# Reading an ArsR regulator's surface with a nanobody

The surface this nanobody covers is a patchwork of short helices, loops and a stretch of strand, with hydrophobic side chains lying near charged ones. It belongs to an ArsR family transcriptional regulator from Alphaproteobacteria.

Target sequence: MTKQDPTLDALFQALADPTRRAVLAHLASGPAPISDLAAPHDMALPSFLRHITVLEEAGLITSRKSGRVRTCKLAPARLREIEAWLTPYRPLWTREKPRYSQLAKSLYAKPSGT

Starting nanobody: QVQLVESGGGLVQPGGSLRLSCAASGSSIRDYAVGWYRQAPGEQRESVASMGSSGYTYYADSVKGRFTISRDNAKNTVALQMNSLKPEDTAVYYCHAMNFDGDEPGEYWGQGTQVTVSS

Every structure and binding outcome here comes from computation rather than experiment. Residues are numbered sequentially along each chain, not by an antibody scheme. Substitutions are always in the binder, and each variant is built on and compared with the best so far, called the working design.

## 1. S54G

Q: The binder's Ser54, in CDR2, hydrogen-bonds to target Asp36, including through backbone. Is S54G harmful or helpful to the complex?

A: Neither; it is predicted to be roughly neutral. Glycine only grazes Asp36, so the serine's bonds seem dispensable. The starting nanobody remains the working design.

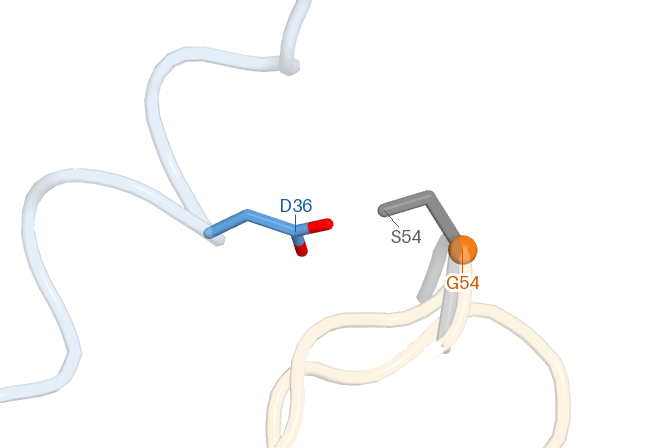
S54G beside target Asp36, with the old side chain gray, the new one orange and target residues blue. The close-ups each come from a single predicted structure, whose polar contacts are dashed; some don't hold up in repeat predictions, and the text doesn't count them.

## 2. F100Y

Q: Phe100, in CDR3, rests on target Leu45 and makes a backbone hydrogen bond to Ser35. Does F100Y clear the bar set by the working design?

A: Yes, it matches it in the prediction, but does not replace it. Tyrosine keeps both contacts, suggesting that the ring does the same job with a hydroxyl attached.

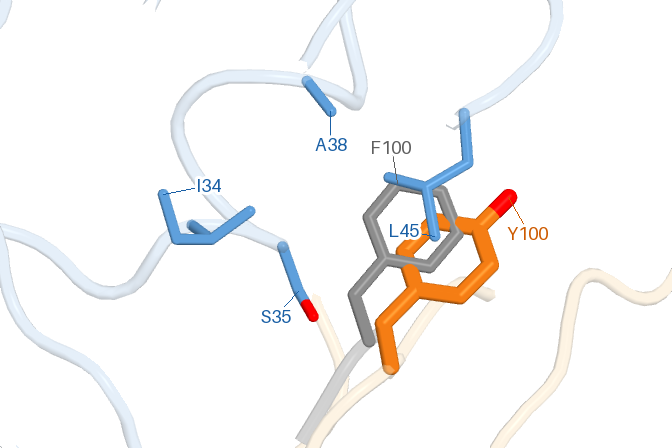
F100Y with target Ile34, Ser35, Ala38 and Leu45.

## 3. G52N and F100Y

Q: Gly52, in CDR2, brushes target Asp36, while Phe100 meets Ser35 and Leu45. With G52N and F100Y, does the binder become less sticky?

A: Yes, it is predicted to be less sticky, and no reliable pose emerges. Since F100Y alone is neutral, suspicion falls on the asparagine.

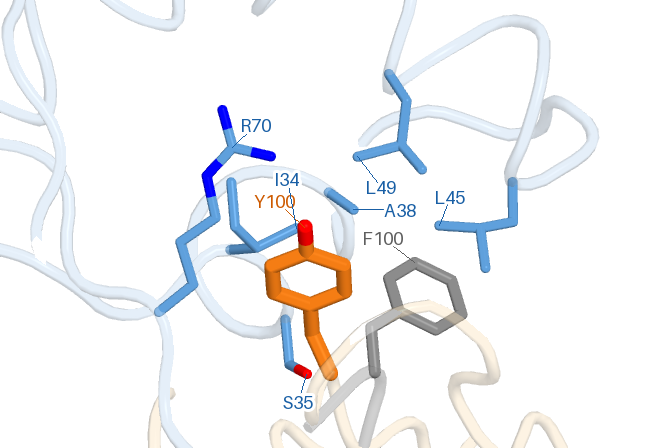
F100Y overlaid on the earlier pose, near target Ile34, Ser35, Leu45 and Leu49.

## 4. G52H

Q: Gly52 has no side chain and only slight contact with target Asp36. Would G52H be a step backward?

A: Yes, predicted binding worsens, and the binder's placement becomes uncertain. There may be no room for a ring, or the loop may need a backbone shape that glycine adopts most easily.

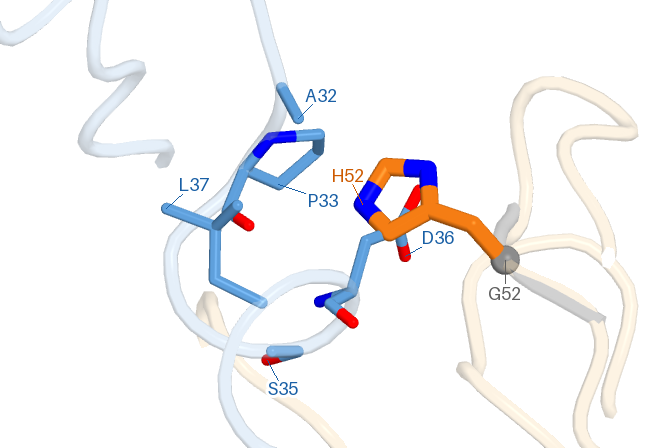
G52H overlaid on the earlier pose, near target Pro33, Ser35 and Asp36.

## 5. S53R

Q: Ser53, in CDR2, hydrogen-bonds to target Asp36, including through backbone. Verdict on S53R?

A: Neutral in the model, so it is not kept. Arginine retains the backbone bond and leans on target Pro33, but forms no salt bridge with Asp36. The other Ser53 bond goes, as does one from binder Ser54, and the gains and losses may cancel.

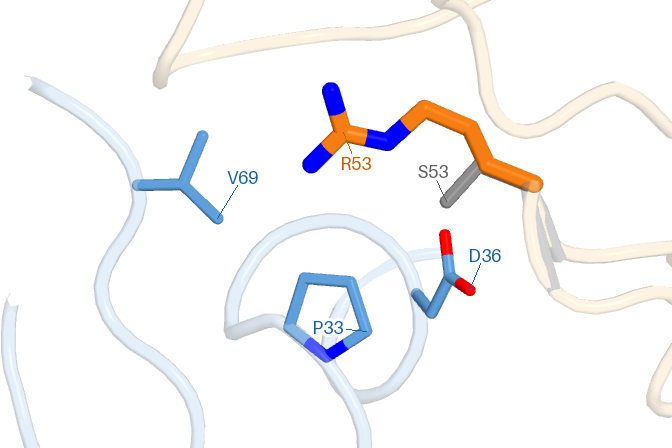
S53R with target Pro33, Asp36 and Val69.

## 6. F100I

Q: Phe100 touches target Leu45 and bonds through backbone to Ser35. Would dropping F100I from the panel mean missing a better binder?

A: No, drop it; predicted binding declines, with no dependable pose. Isoleucine is hydrophobic too, but its shorter, branched shape is probably a poor stand-in for a flat ring.

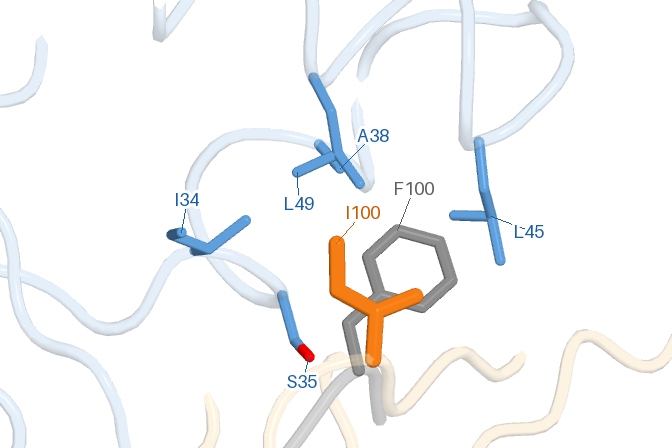
F100I with target Ile34, Ser35, Ala38, Leu45 and Leu49.

## 7. S53L and N99D

Q: Ser53 bonds to target Asp36, and Asn99, in CDR3, skims Ser35. Are S53L and N99D together harmful or helpful?

A: Harmful, by prediction, and the complex cannot be placed with confidence. Leucine may suit the polar surroundings of Asp36 less well than serine or arginine, but this variant cannot separate the substitutions.

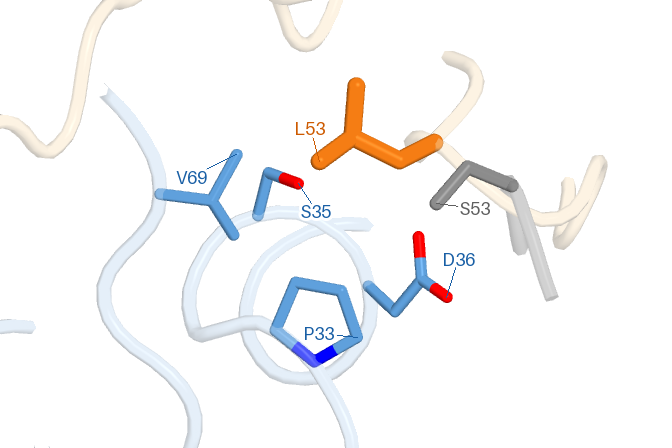
S53L with target Pro33, Ser35, Asp36 and Val69.

## 8. D101R

Q: Asp101, in CDR3, lies against target Val69. Does D101R at least equal the working design?

A: No, it is predicted to fall short, without a trustworthy pose. Val69 sits between target Arg68 and Arg70, so an incoming positive charge may be repelled.

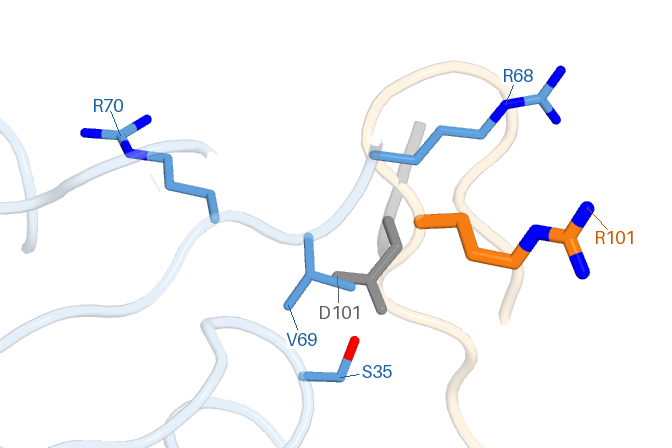
D101R overlaid on the earlier pose, near target Arg68, Val69 and Arg70.

## 9. Y56W

Q: Tyr56, in CDR2, covers target His26 and Ser29. Does Y56W make the binder less sticky?

A: No, it is modelled as equally sticky and is not adopted. Tryptophan keeps His26 and trades Ser29 for Pro40, while binder Ser54 loses its backbone bond to Asp36. The larger ring apparently moves contacts around without net benefit.

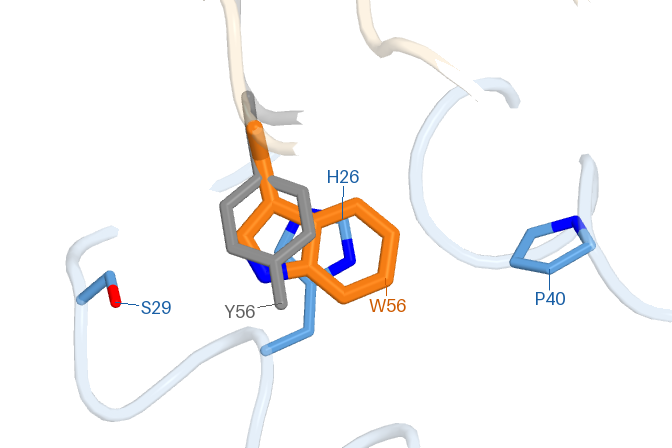
Y56W with target His26, Ser29 and Pro40.

## 10. G52V

Q: Gly52 sits at the edge of contact with target Asp36. Would G52V set this binder back?

A: Yes, computed binding worsens, and no clear pose is found. Even a compact hydrophobic side chain seems unwelcome, consistent with tight space or a backbone that needs glycine.

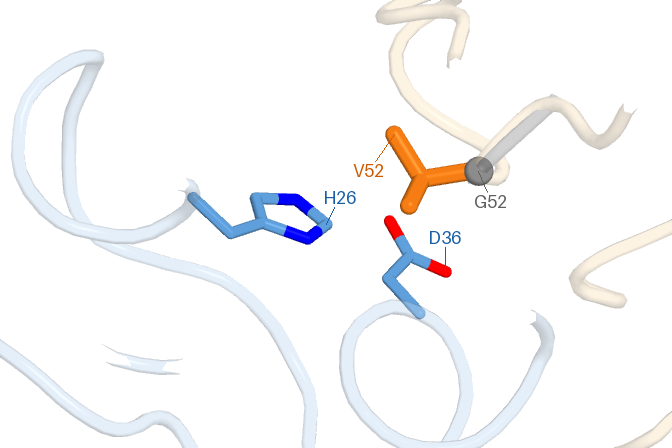
G52V overlaid on the earlier pose, near target His26 and Asp36.

## 11. N99D

Q: Asn99 makes only glancing contact with target Ser35. Verdict on N99D alone?

A: Beneficial in the prediction, and it becomes the working design. The pose shifts, leaving Asp99 just within reach of target Leu45 and Arg68. Binder Asp31 gains a salt bridge to Arg68 and packs against Val69.

In the framework, Tyr37 swaps its hydrogen bond to the backbone of target Ala39 for one to Asp42, Arg45 loses its salt bridge to Asp42, and Ser47 leaves Pro40. The added negative charge plausibly favors a pose facing the target's arginines. The result also points to S53L as the liability in variant 7.

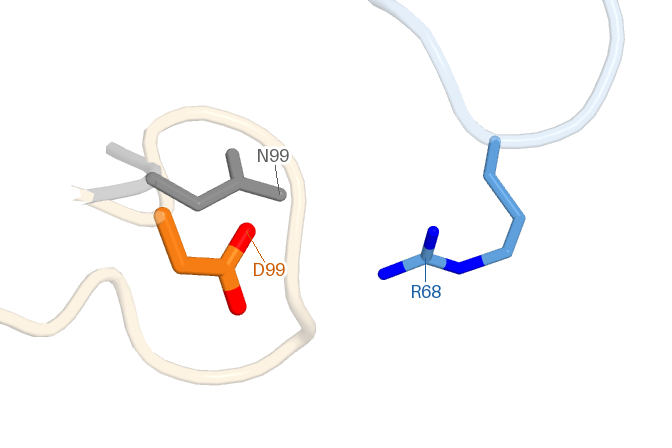
N99D near target Arg68, with the old binder overlaid on the new pose.

## 12. G52Y

Q: In the shifted pose, Gly52 lightly touches target Ser35, Asp36 and Ala39. Would skipping G52Y mean missing a better binder?

A: No; predicted binding declines sharply, with no credible pose. Like asparagine, histidine and valine, tyrosine probably crowds the target helix or strains the binder's loop.

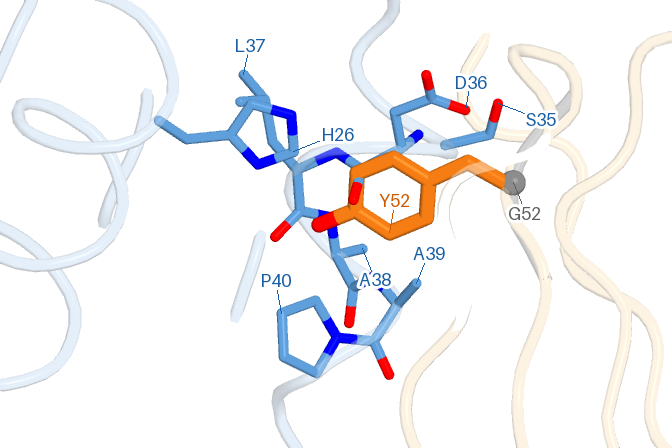
G52Y overlaid on the earlier pose, near target Ser35, Asp36 and Ala39.

## 13. M98A and F100L

Q: Met98, in CDR3, contacts target Leu45, and Phe100 now nestles among Ile34, Ser35, Ala38, Leu45, Phe48 and Leu49. Is pairing M98A with F100L harmful or helpful?

A: It is predicted to be harmful, and the pose is unresolved. Shrinking both side chains may leave this hydrophobic pocket underfilled, though neither can be blamed individually yet.

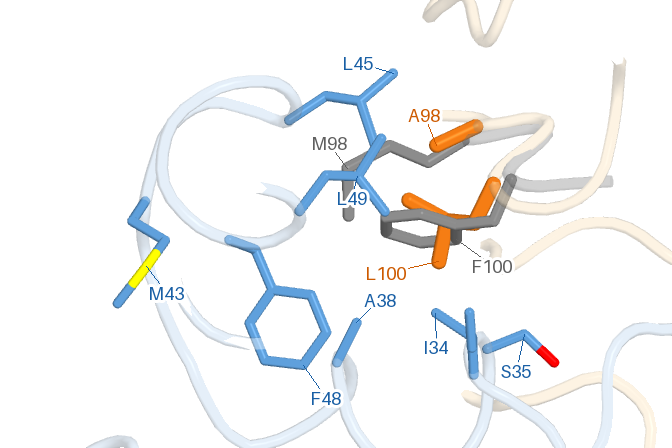
M98A and F100L with target Ile34, Ala38, Leu45, Phe48 and Leu49.

## 14. M98A and F100Y

Q: Again Met98 rests on target Leu45, with Phe100 in the pocket beside it. Does M98A with F100Y measure up to the working design?

A: Yes, it far surpasses it in the prediction, and both substitutions carry forward. Tyr100 keeps the pocket contacts, while Ala98 hardly reaches Leu45. Binder Glu107 gains contact with target Ala44, and binder Tyr37 lets go of Asp42.

Only position 100 differs from variant 13, so tyrosine clearly suits it better than leucine. Removing methionine may let CDR3 settle, but neither substitution is tested alone in this pose, and the contacts do not explain so large a gain.

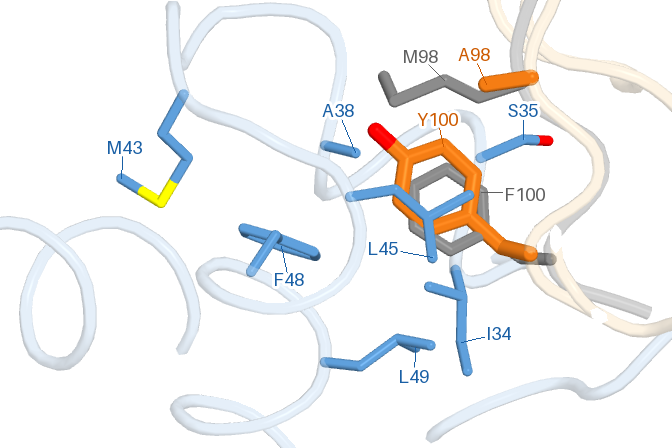
M98A and F100Y with target Ile34, Ala38, Leu45, Phe48 and Leu49.

## 15. P105W

Q: Pro105, in CDR3, sits against target Leu45 and Leu49. Does the binder become less sticky with P105W?

A: Yes, far less sticky by prediction, and no convincing pose remains. Tryptophan may be too bulky here, and losing proline may loosen the loop that carries Tyr100.

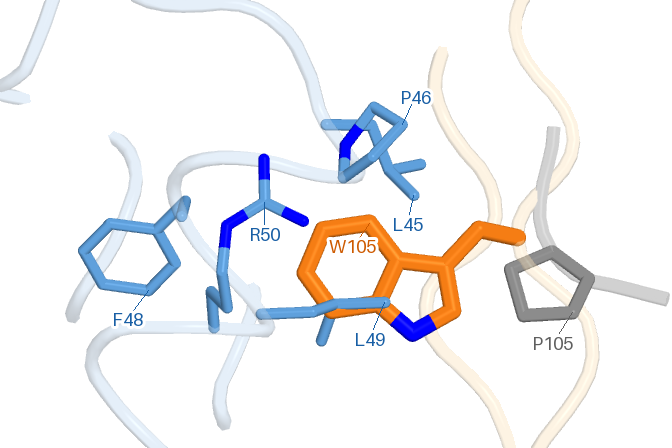
P105W overlaid on the earlier pose, near target Leu45, Pro46, Phe48 and Leu49.

## 16. D31E and E107Q

Q: Asp31, in CDR1, pairs with target Arg68 and touches Val69. Glu107, in CDR3, packs against Ala44 and Leu45 and hydrogen-bonds to the Leu45 backbone. Would D31E with E107Q be a step backward?

A: Yes, predicted binding worsens greatly. Glu31 retains the salt bridge and the Val69 contact. Gln107 still touches Leu45 but loses the hydrogen bond and Ala44, and binder Pro105 slips off Leu45. The losses cluster around position 107, which hints at E107Q without isolating it.

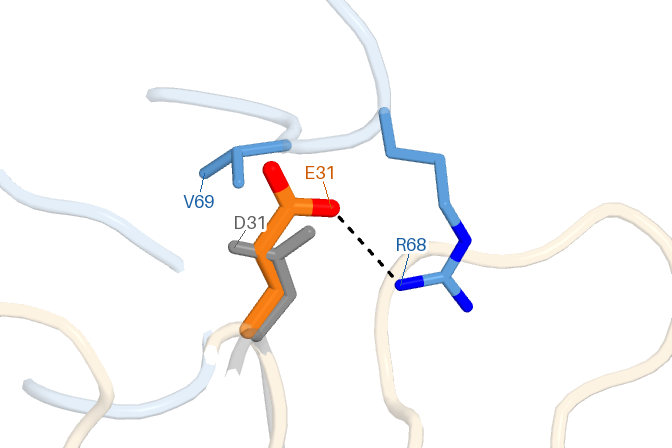
D31E with target Arg68 and Val69.

## 17. Y56R and Y100V

Q: Tyr56 spans target His26, Asp36, Ala39 and Pro40, and Tyr100 fills the hydrophobic pocket. Verdict on Y56R with Y100V?

A: Strongly detrimental in the model, with no pose to trust. Valine fits the poor showing of non-aromatic residues at position 100, but losing the ring at 56 could also contribute.

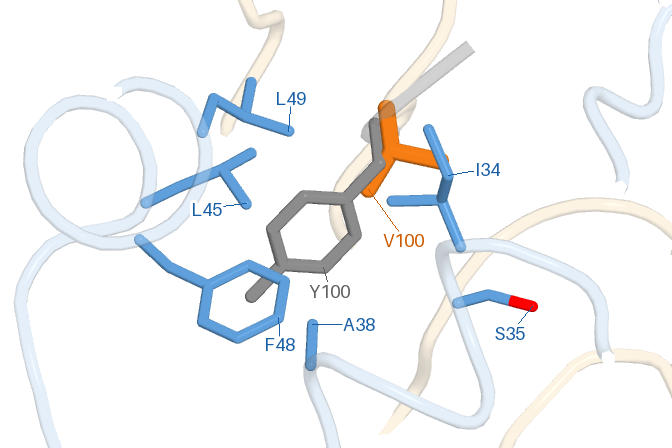
Y100V with target Ile34, Ala38, Leu45, Phe48 and Leu49.

## 18. A33L

Q: Ala33, in CDR1, touches target Ser35. Would leaving out A33L mean missing a better binder?

A: Yes, keep it; it is predicted to bind better and becomes the working design. Leucine extends across Ser35, Ala38 and Ala39, probably covering helix surface that alanine cannot reach. That seems to outweigh the packing lost between binder Tyr100 and Ser35, and between binder Asp101 and target Arg70.

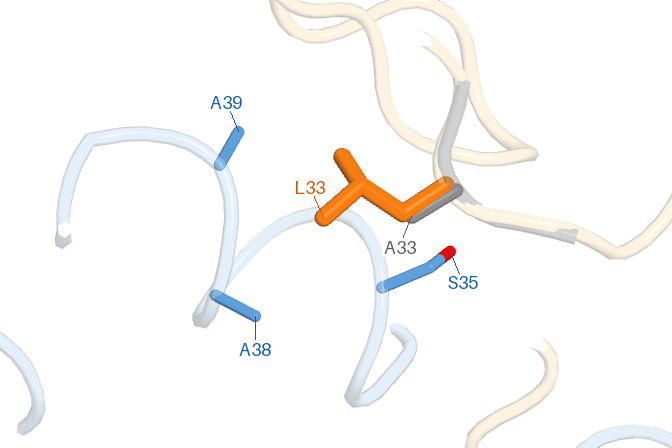
A33L with target Ser35, Ala38 and Ala39.

## What this target wants

The best design carries A33L, M98A, N99D and F100Y. It is predicted to bind far better than the start, with a confidently modelled interface.

Final nanobody: QVQLVESGGGLVQPGGSLRLSCAASGSSIRDYLVGWYRQAPGEQRESVASMGSSGYTYYADSVKGRFTISRDNAKNTVALQMNSLKPEDTAVYYCHAADYDGDEPGEYWGQGTQVTVSS

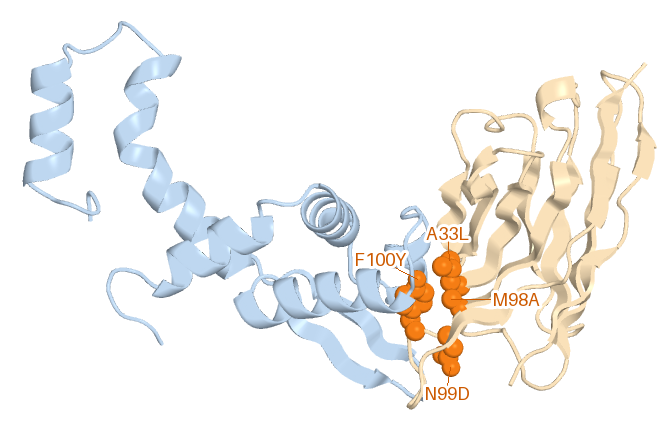
The final complex, with the target pale blue, the binder pale orange and side chains that differ from the start as orange spheres.

The predictions favor an aromatic ring at binder position 100, seated among target Ile34, Ala38, Leu45, Phe48 and Leu49, with tyrosine there paired with a small Ala98. Around it, they favor Leu33 over the target's helix alanines, Pro105 on Leu45 and Leu49, and Glu107 bonding to the Leu45 backbone.

Toward the target's arginines, they favor acidic side chains. In the final model, binder Asp31 and Asp99 both form salt bridges with Arg68, and Asp101 bonds to the Arg70 backbone. In CDR2, they favor glycine at 52 and accept either tested ring at 56, near target His26 and Pro40. Positions 53 and 54 tolerate some change, at least in the starting pose.

The predictions argue against adding a side chain at 52, leucine at 53, aliphatic residues at 100, positive charge at 101, tryptophan at 105, and the pairing of D31E with E107Q.